# Substitutions in a minibinder against a dioxygenase ferredoxin component

The target is the ferredoxin component of 3-phenylpropionate/trans-cinnamate dioxygenase from Chloroflexota.

Target sequence: MDEFVAVAQSNEIEEGVVKVVRVGEGPIGLTKIDGEYFAFADVCTHDDGPVAEGELDDYIIECPRHGAKFDIRTGKVKQLPAVVPIPVYDVKVEGDTVLVSKKPTALM

Starting minibinder sequence: SPYAYGLYLAIPVKFKDKALSYIRDVQDNGFAVKFSIDEENVWVGVYVNSLRDLEIALDLLRKNFSKDEIREIVILIERLPQ

This is the structural model for those sequences.
Amino acid sequence: MDEFVAVAQSNEIEEGVVKVVRVGEGPIGLTKIDGEYFAFADVCTHDDGPVAEGELDDYIIECPRHGAKFDIRTGKVKQLPAVVPIPVYDVKVEGDTVLVSKKPTALM
Amino acid sequence: SPYAYGLYLAIPVKFKDKALSYIRDVQDNGFAVKFSIDEENVWVGVYVNSLRDLEIALDLLRKNFSKDEIREIVILIERLPQ
Repeated sequence: MDEFVAVAQSNEIEEGVVKVVRVGEGPIGLTKIDGEYFAFADVCTHDDGPVAEGELDDYIIECPRHGAKFDIRTGKVKQLPAVVPIPVYDVKVEGDTVLVSKKPTALM
Repeated sequence: SPYAYGLYLAIPVKFKDKALSYIRDVQDNGFAVKFSIDEENVWVGVYVNSLRDLEIALDLLRKNFSKDEIREIVILIERLPQ
């Protein structure tokens, strides 16, 4: 079972707004859509630059550097120039605390 | 060159072994390559910094595949920032 790390209080996470948190050494984008939480690596697989500061439209994050798009639910690539999915992470809420898994859930 | 070139391929997963051979050939030429495999395709990105290297990557593609074995070929050209 993957270990979870507390990263935020639930009232710190706004609908459709990505907050960057740290789980271990890596930056993670964390957001809420329709009351459900999503966590993804803040690293675009095209050029290893940050992606979480890009535009989030529905479930699709667009990297601000070259326009690669990823689905934050699965990590799947939705637009070139990326061809590798971004890692995504499990999120759970215990009381008012949002926790993110240390290990990613999808790499394909 | 002030330009970077991306060669992007969608190769049906039934030709996975050919795709992996192509990826190895590209790596053996020293070109950067990223790829992923899903239920439909092997998705390949080959990254080069000259038209000569792009021509080499395309020549390797013709060595490994007939034209009916590749679903999509896209070439993107990027002007590099100073």

Every structure and outcome below is a computer model's opinion of the interface; nothing here was measured in a lab.

## W43F, V44E and E78G

The first step makes three substitutions in the binder: W to F at position 43, V to E at position 44 and E to G at position 78. The trio ranks far worse, so the starting design remains the current lead. W43 and V44, both on strand 3, only graze the target's V83, while E78 on strand 4 hydrogen-bonds to the target's H66. The model finds no reliable placement for the variant, so its new contacts can't be read. G has no side chain to replace E78's bond, which may contribute.

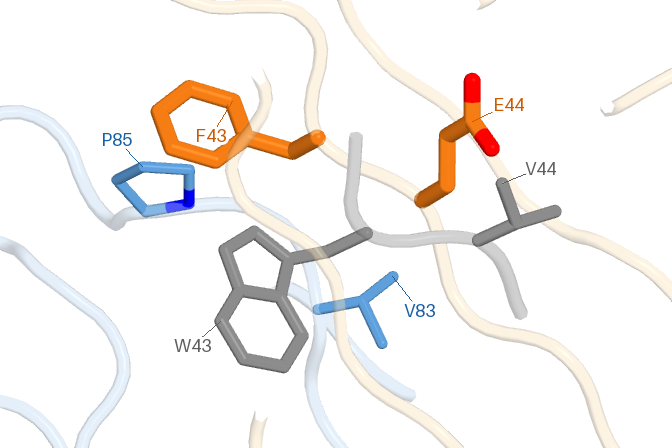
W43F and V44E near the target's V83 and P85, with the old side chains gray, the new ones orange and the target's residues blue. Each close-up shows one of several predicted models, with close polar atoms joined by dashes; the discussion ignores those that don't recur across predictions.

## W43F, Y47L and E78M

Here W becomes F at position 43, Y becomes L at position 47 and E becomes M at position 78. Predicted affinity falls, and the lead stands. Y47, on strand 3, rests against the target's H46 and hydrogen-bonds to the backbone of P81; E78 bonds to H66. L and M can't make side-chain hydrogen bonds like those, a likely part of the problem. The binding pose is again uncertain, and the three changes can't be separated.

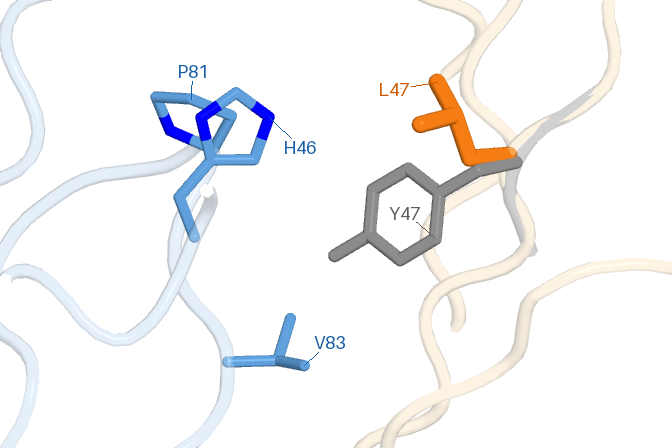
Y47L laid onto the earlier design's pose, with the target's H46, P81 and V83.

## S36E and W43S

This step pairs S to E at position 36 with W to S at position 43. The pair is predicted to be tolerated, ranking about level with the lead, and is not carried forward. S36, on strand 2, starts with a side-chain hydrogen bond to the backbone of the target's V83. E36 instead sits against P85, and S43 touches V83 as lightly as W43 did. Elsewhere, binder E40 gains a salt bridge with the target's K78, while K34 loses its bond to the H46 backbone. These gains and losses may roughly cancel.

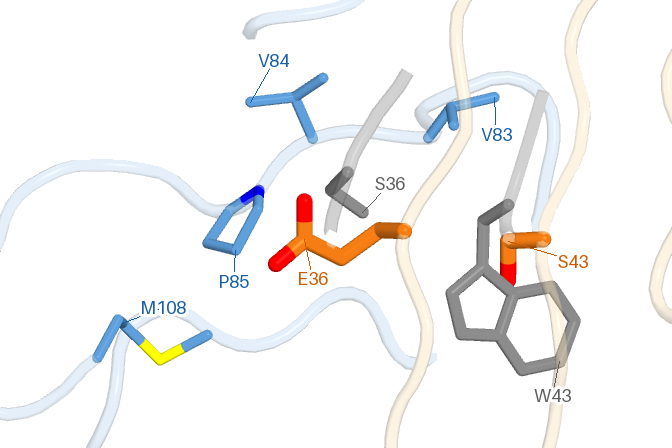
S36E and W43S beside the target's V83, V84, P85 and M108.

## Y8R, F35W and S36A

Now Y goes to R at position 8, F to W at position 35 and S to A at position 36. By the model, this version is far less likely to bind, and the lead is unchanged. Y8, on strand 1, lies against the target's L80, P81 and V83. F35, on strand 2, has only slight contact with V83 and V84, and S36 holds the V83 backbone. A36 can't make that side-chain bond, which may hurt, but no dependable pose exists to show what R8 or W35 does.

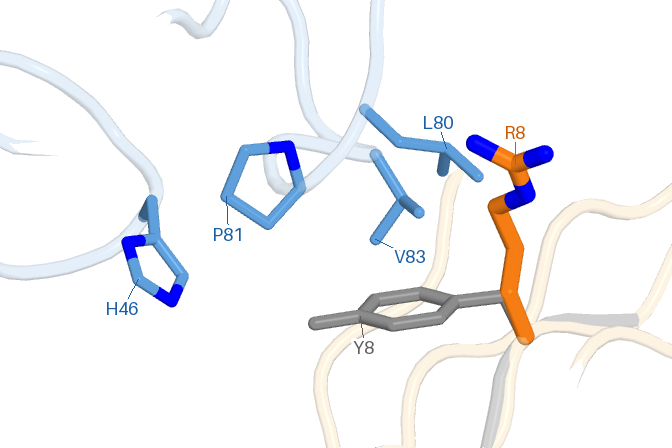
Y8R laid onto the earlier design's pose, with the target's H46, L80, P81 and V83.

## Y8R, L76F and E78D

Position 8 goes from Y to R again, this time with L to F at position 76 and E to D at position 78. The outcome is close to a tie, so the lead is kept. R8 keeps only V83 of the three target residues Y8 touched. F76, on strand 4, reaches L80, P81 and V83, where L76 met L80 alone. D78 bonds to the target's H46 rather than H66. The binder also shifts, losing the S36 bond to V83. The larger aromatic ring at 76 may offset some of what is lost.

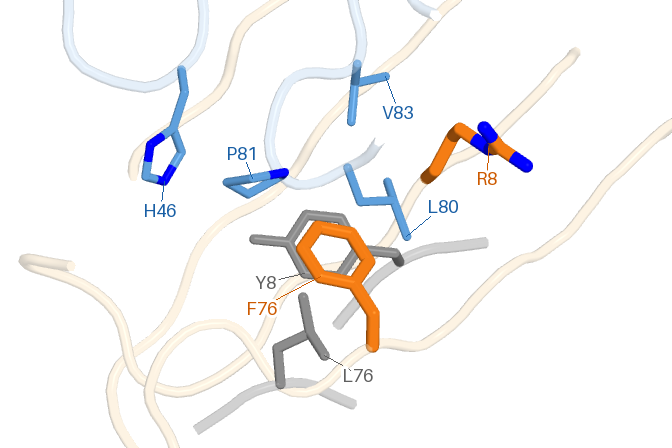
Y8R and L76F around the target's H46, L80, P81 and V83.

## Y8D and V74W

With Y to D at position 8 and V to W at position 74, the design comes out ahead in the prediction and becomes the current lead. D8 still meets the target's L80 and P81 but gives up V83. On strand 4, V74 touched only L80; W74 covers L80 and P81. The pose moves as well: K34 now packs against V83, S36 adds a backbone-to-backbone hydrogen bond with V83, and W43 reaches V77. W's broad nonpolar surface plausibly suits L80 and P81, though the pair was not split.

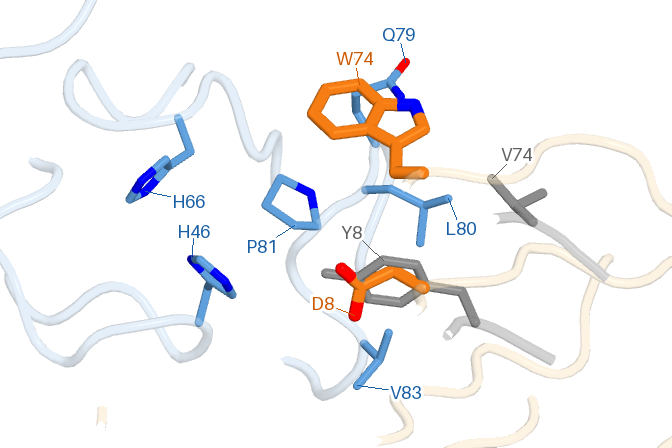
Y8D and V74W with the target's H46, H66, Q79, L80, P81 and V83.

## G45Y, W74F and E78S

Three substitutions come next: G to Y at position 45, W to F at position 74 and E to S at position 78. Together they are predicted to be severely damaging, and the lead carries on. G45, on strand 3, brushes the target's V83; W74 covers L80 and P81; E78 now hydrogen-bonds to H46. The model has no trustworthy pose for the variant. One possible factor is the bulk of Y where G had no side chain, but the step can't isolate it.

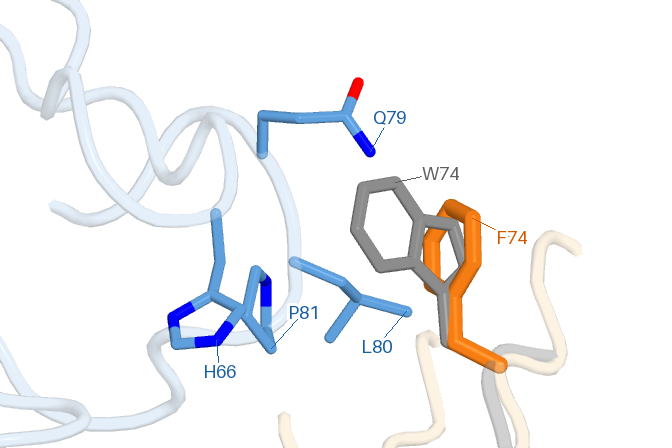
W74F laid onto the earlier design's pose, with the target's H66, Q79, L80 and P81.

## S36V and E72L

S to V at position 36 and E to L at position 72 send the design far down the ranking, leaving the lead in place. S36 bonds to the target's V83 through both its backbone and its side chain, and touches V84. E72, on strand 4, hydrogen-bonds to Q79 and lies against L80. Both new side chains are purely nonpolar, so the two side-chain hydrogen bonds would be lost, a reasonable suspect. The variant's own contacts remain unresolved.

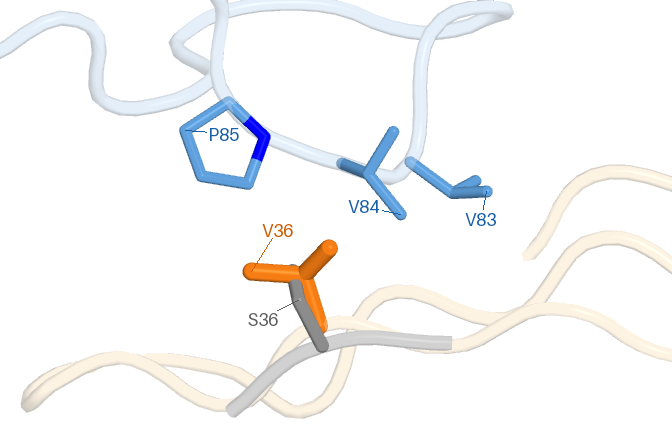
S36V laid onto the earlier design's pose, with the target's V83, V84 and P85.

## F35N and D38E

This step changes F to N at position 35 and D to E at position 38. Predicted affinity falls sharply, and neither change is kept. In the lead, F35 makes slight contact with the target's V83 and V84, and D38, in a loop, makes slight contact with V77. Such light contacts don't explain so large a drop, and the variant has no settled pose to consult.

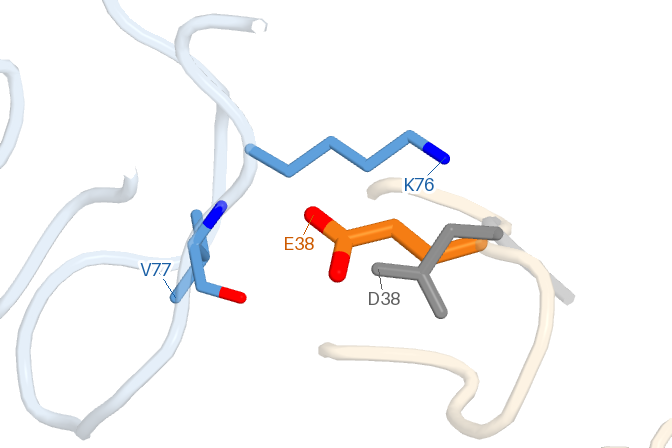
D38E laid onto the earlier design's pose, with the target's K76 and V77.

## L9D and L76I

L to D at position 9 and L to I at position 76 leave the ranking about where it was, so the lead stays. On strand 1, D9 skims the target's L80 just as L9 did. I76 touches L80 and P81, where L76 now meets only P81. Meanwhile E72 loses its contacts with Q79 and L80, W74 loses P81, and E40 gains a salt bridge with K78. That attraction between opposite charges may help balance the losses.

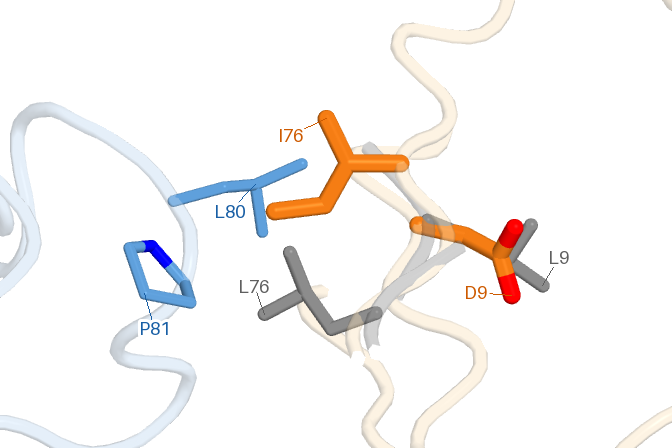
L9D and L76I near the target's L80 and P81, with the old binder laid onto the new pose.

## W43Y and W74V

Two aromatic positions change at once, W to Y at 43 and W to V at 74, and the model sees little difference; the lead is retained. W43 now covers the target's V77, K78, L80 and V83. Y43 keeps V77 and V83 and adds a hydrogen bond to the V77 backbone. V74 holds L80 but drops P81, and S36 loses its backbone-to-backbone bond with V83. Y's polar hydroxyl may partly make up for the smaller surface.

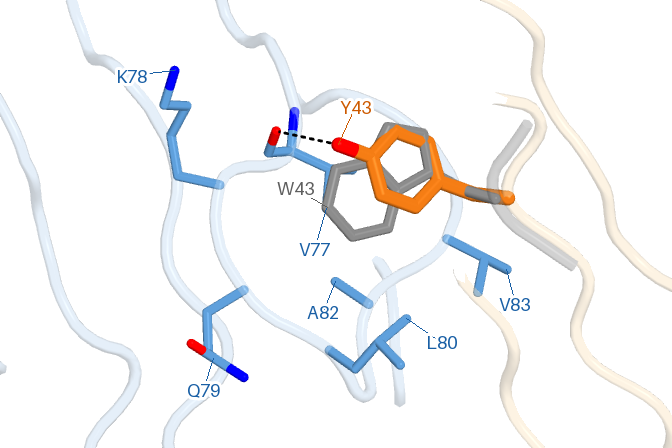
W43Y with the target's V77, K78, Q79, L80, A82 and V83.

## L9Y and G45M

L to Y at position 9 together with G to M at position 45 ranks far worse, and the lead holds. Both original residues have only light contact, L9 with the target's L80 and G45 with V83. Each replacement is larger, so crowding is a fair guess. Without a credible pose, it can't be confirmed or pinned on either position.

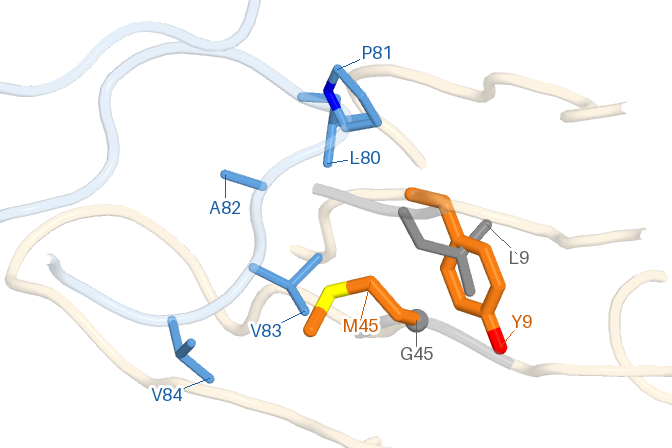
L9Y and G45M laid onto the earlier design's pose, with the target's L80, P81, A82, V83 and V84.

## K34R, F35Y and I56K

Substituting K to R at position 34, F to Y at position 35 and I to K at position 56 is predicted to be advantageous, and all three are carried forward in a new current lead. R34 keeps the hydrogen bond to the backbone of the target's T45, while its packing moves from V83 to V84. Y35 grazes V83 and V84 as F35 did, and position 56, on helix 2, has no steady target contact before or after. The contacts don't account for the gain.

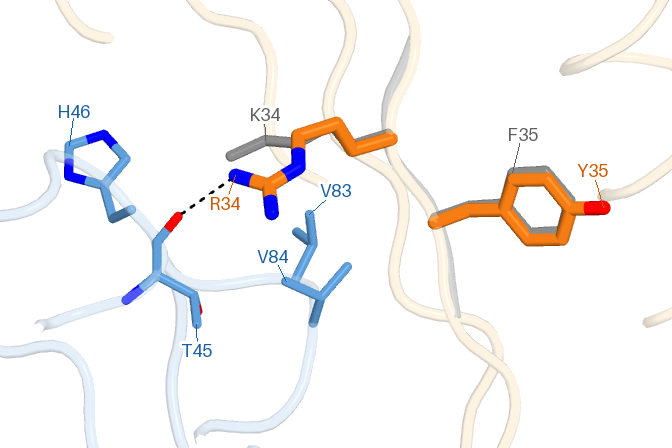
K34R and F35Y with the target's T45, H46, V83 and V84.

## S36D, E39V and V44S

S to D at position 36, E to V at position 39 and V to S at position 44 make the design far less likely to bind, by the model, and all are dropped. S36 is bonded to the target's V83, E39 in a loop forms a salt bridge with K76, and V44 brushes V83. V39 has no charge to pair with K76, which probably costs something. The variant's pose is too uncertain to apportion the loss.

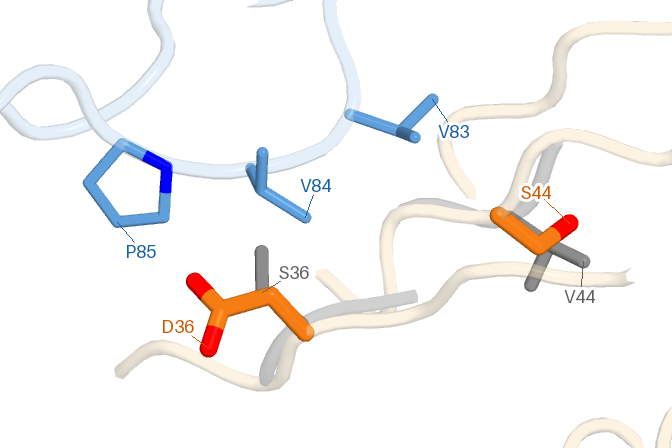
S36D and V44S laid onto the earlier design's pose, with the target's V83, V84 and P85.

## G45S and L76M

With G to S at position 45 and L to M at position 76, the design falls behind in the prediction, and the lead survives. Yet contacts are gained: S45 packs against the target's V83, M76 touches H66 as well as P81, and W74 picks up Q79. The contact picture doesn't explain the poorer rank, a reminder that more contacts need not mean a better predicted binder.

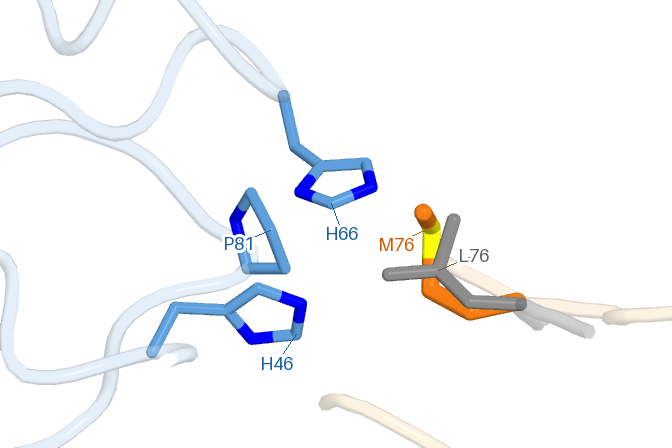
L76M with the target's H46, H66 and P81.

## D8Y and R71K

D to Y at position 8, with R to K at position 71, improves the predicted ranking, and the pair enters the current lead. Y8 keeps the target's L80 and P81 and adds both packing and a hydrogen bond at H46. E78 switches its bond from H46 to H66, and W74 gains Q79. Position 71, on strand 4, has no steady target contact either way. Y, both aromatic and able to hydrogen-bond, seems well matched to this mixed patch.

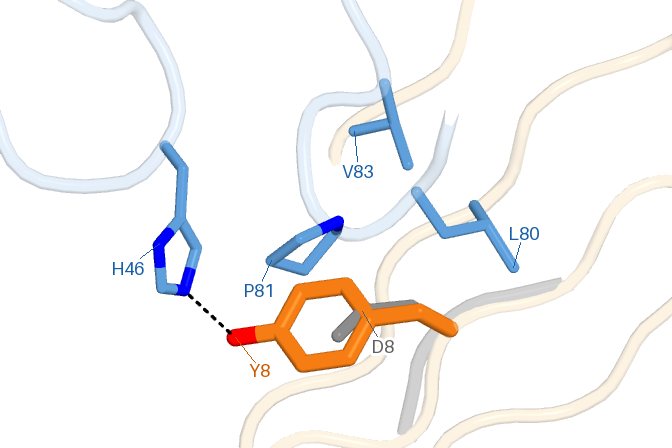
D8Y with the target's H46, L80, P81 and V83.

## Q27L and W74S

Q to L at position 27 and W to S at position 74 are together predicted to be highly damaging, so the lead keeps its W. Position 27, on helix 1, has no steady target contact with either residue. W74 covers the target's Q79, L80 and P81; S74 barely reaches L80. E72 also loses its bond to Q79, and E78 turns from H66 back to H46. Losing a large nonpolar surface is the likeliest reason.

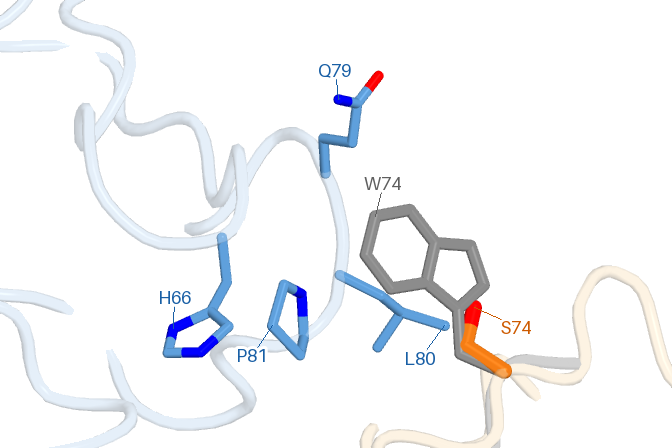
W74S with the target's H66, Q79, L80 and P81.

## The final design

The last lead, carrying Y8, R34, Y35, K56, K71 and W74, is the overall best, and ranks far better than the start.

Final minibinder sequence: SPYAYGLYLAIPVKFKDKALSYIRDVQDNGFAVRYSIDEENVWVGVYVNSLRDLEKALDLLRKNFSKDEIKEIWILIERLPQ

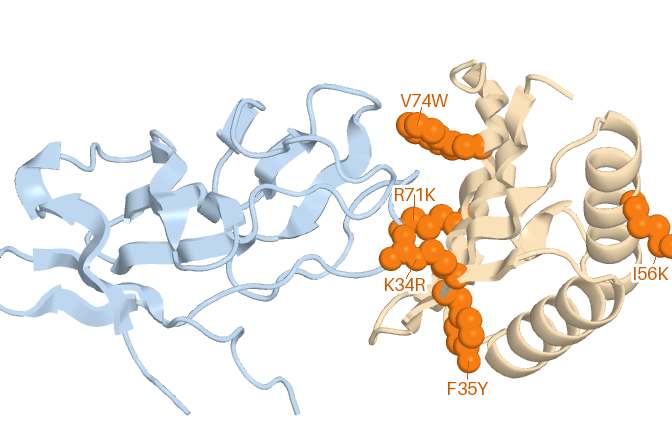
The whole final complex, with the target pale blue, the binder pale orange and the side chains that differ from the start as orange spheres.

## What this target wants from a binder

The predictions favor a broad nonpolar surface over the target's L80 and P81. W at binder position 74 supplies it; V is tolerated in one pairing, while F and S appear only in much worse designs. Y suits position 8, beside H46, L80 and P81, though D and R are each tolerated in some combination. At position 76, L is the safe choice, with F and I about equal in their pairings.

Polar contacts matter around that patch. S36 bonds to the target's V83; A, V and D there all coincide with large drops, but E once ties. An acid at position 78 fits the target's histidines: D ties, whereas G, M and S all accompany losses. E39 facing K76 and E72 facing Q79 are worth keeping, though each was tested only alongside other changes. R at position 34 belongs to a favorable trio.

On strand 3, W43 gives wide coverage, with Y and S tolerated in their pairings. G45 is best left alone, since Y, M and S all arrive with poorer predictions, never in isolation. Avoid, above all, trading the side chains that bond to the target for ones that can't, and don't judge a substitution by its contact count alone.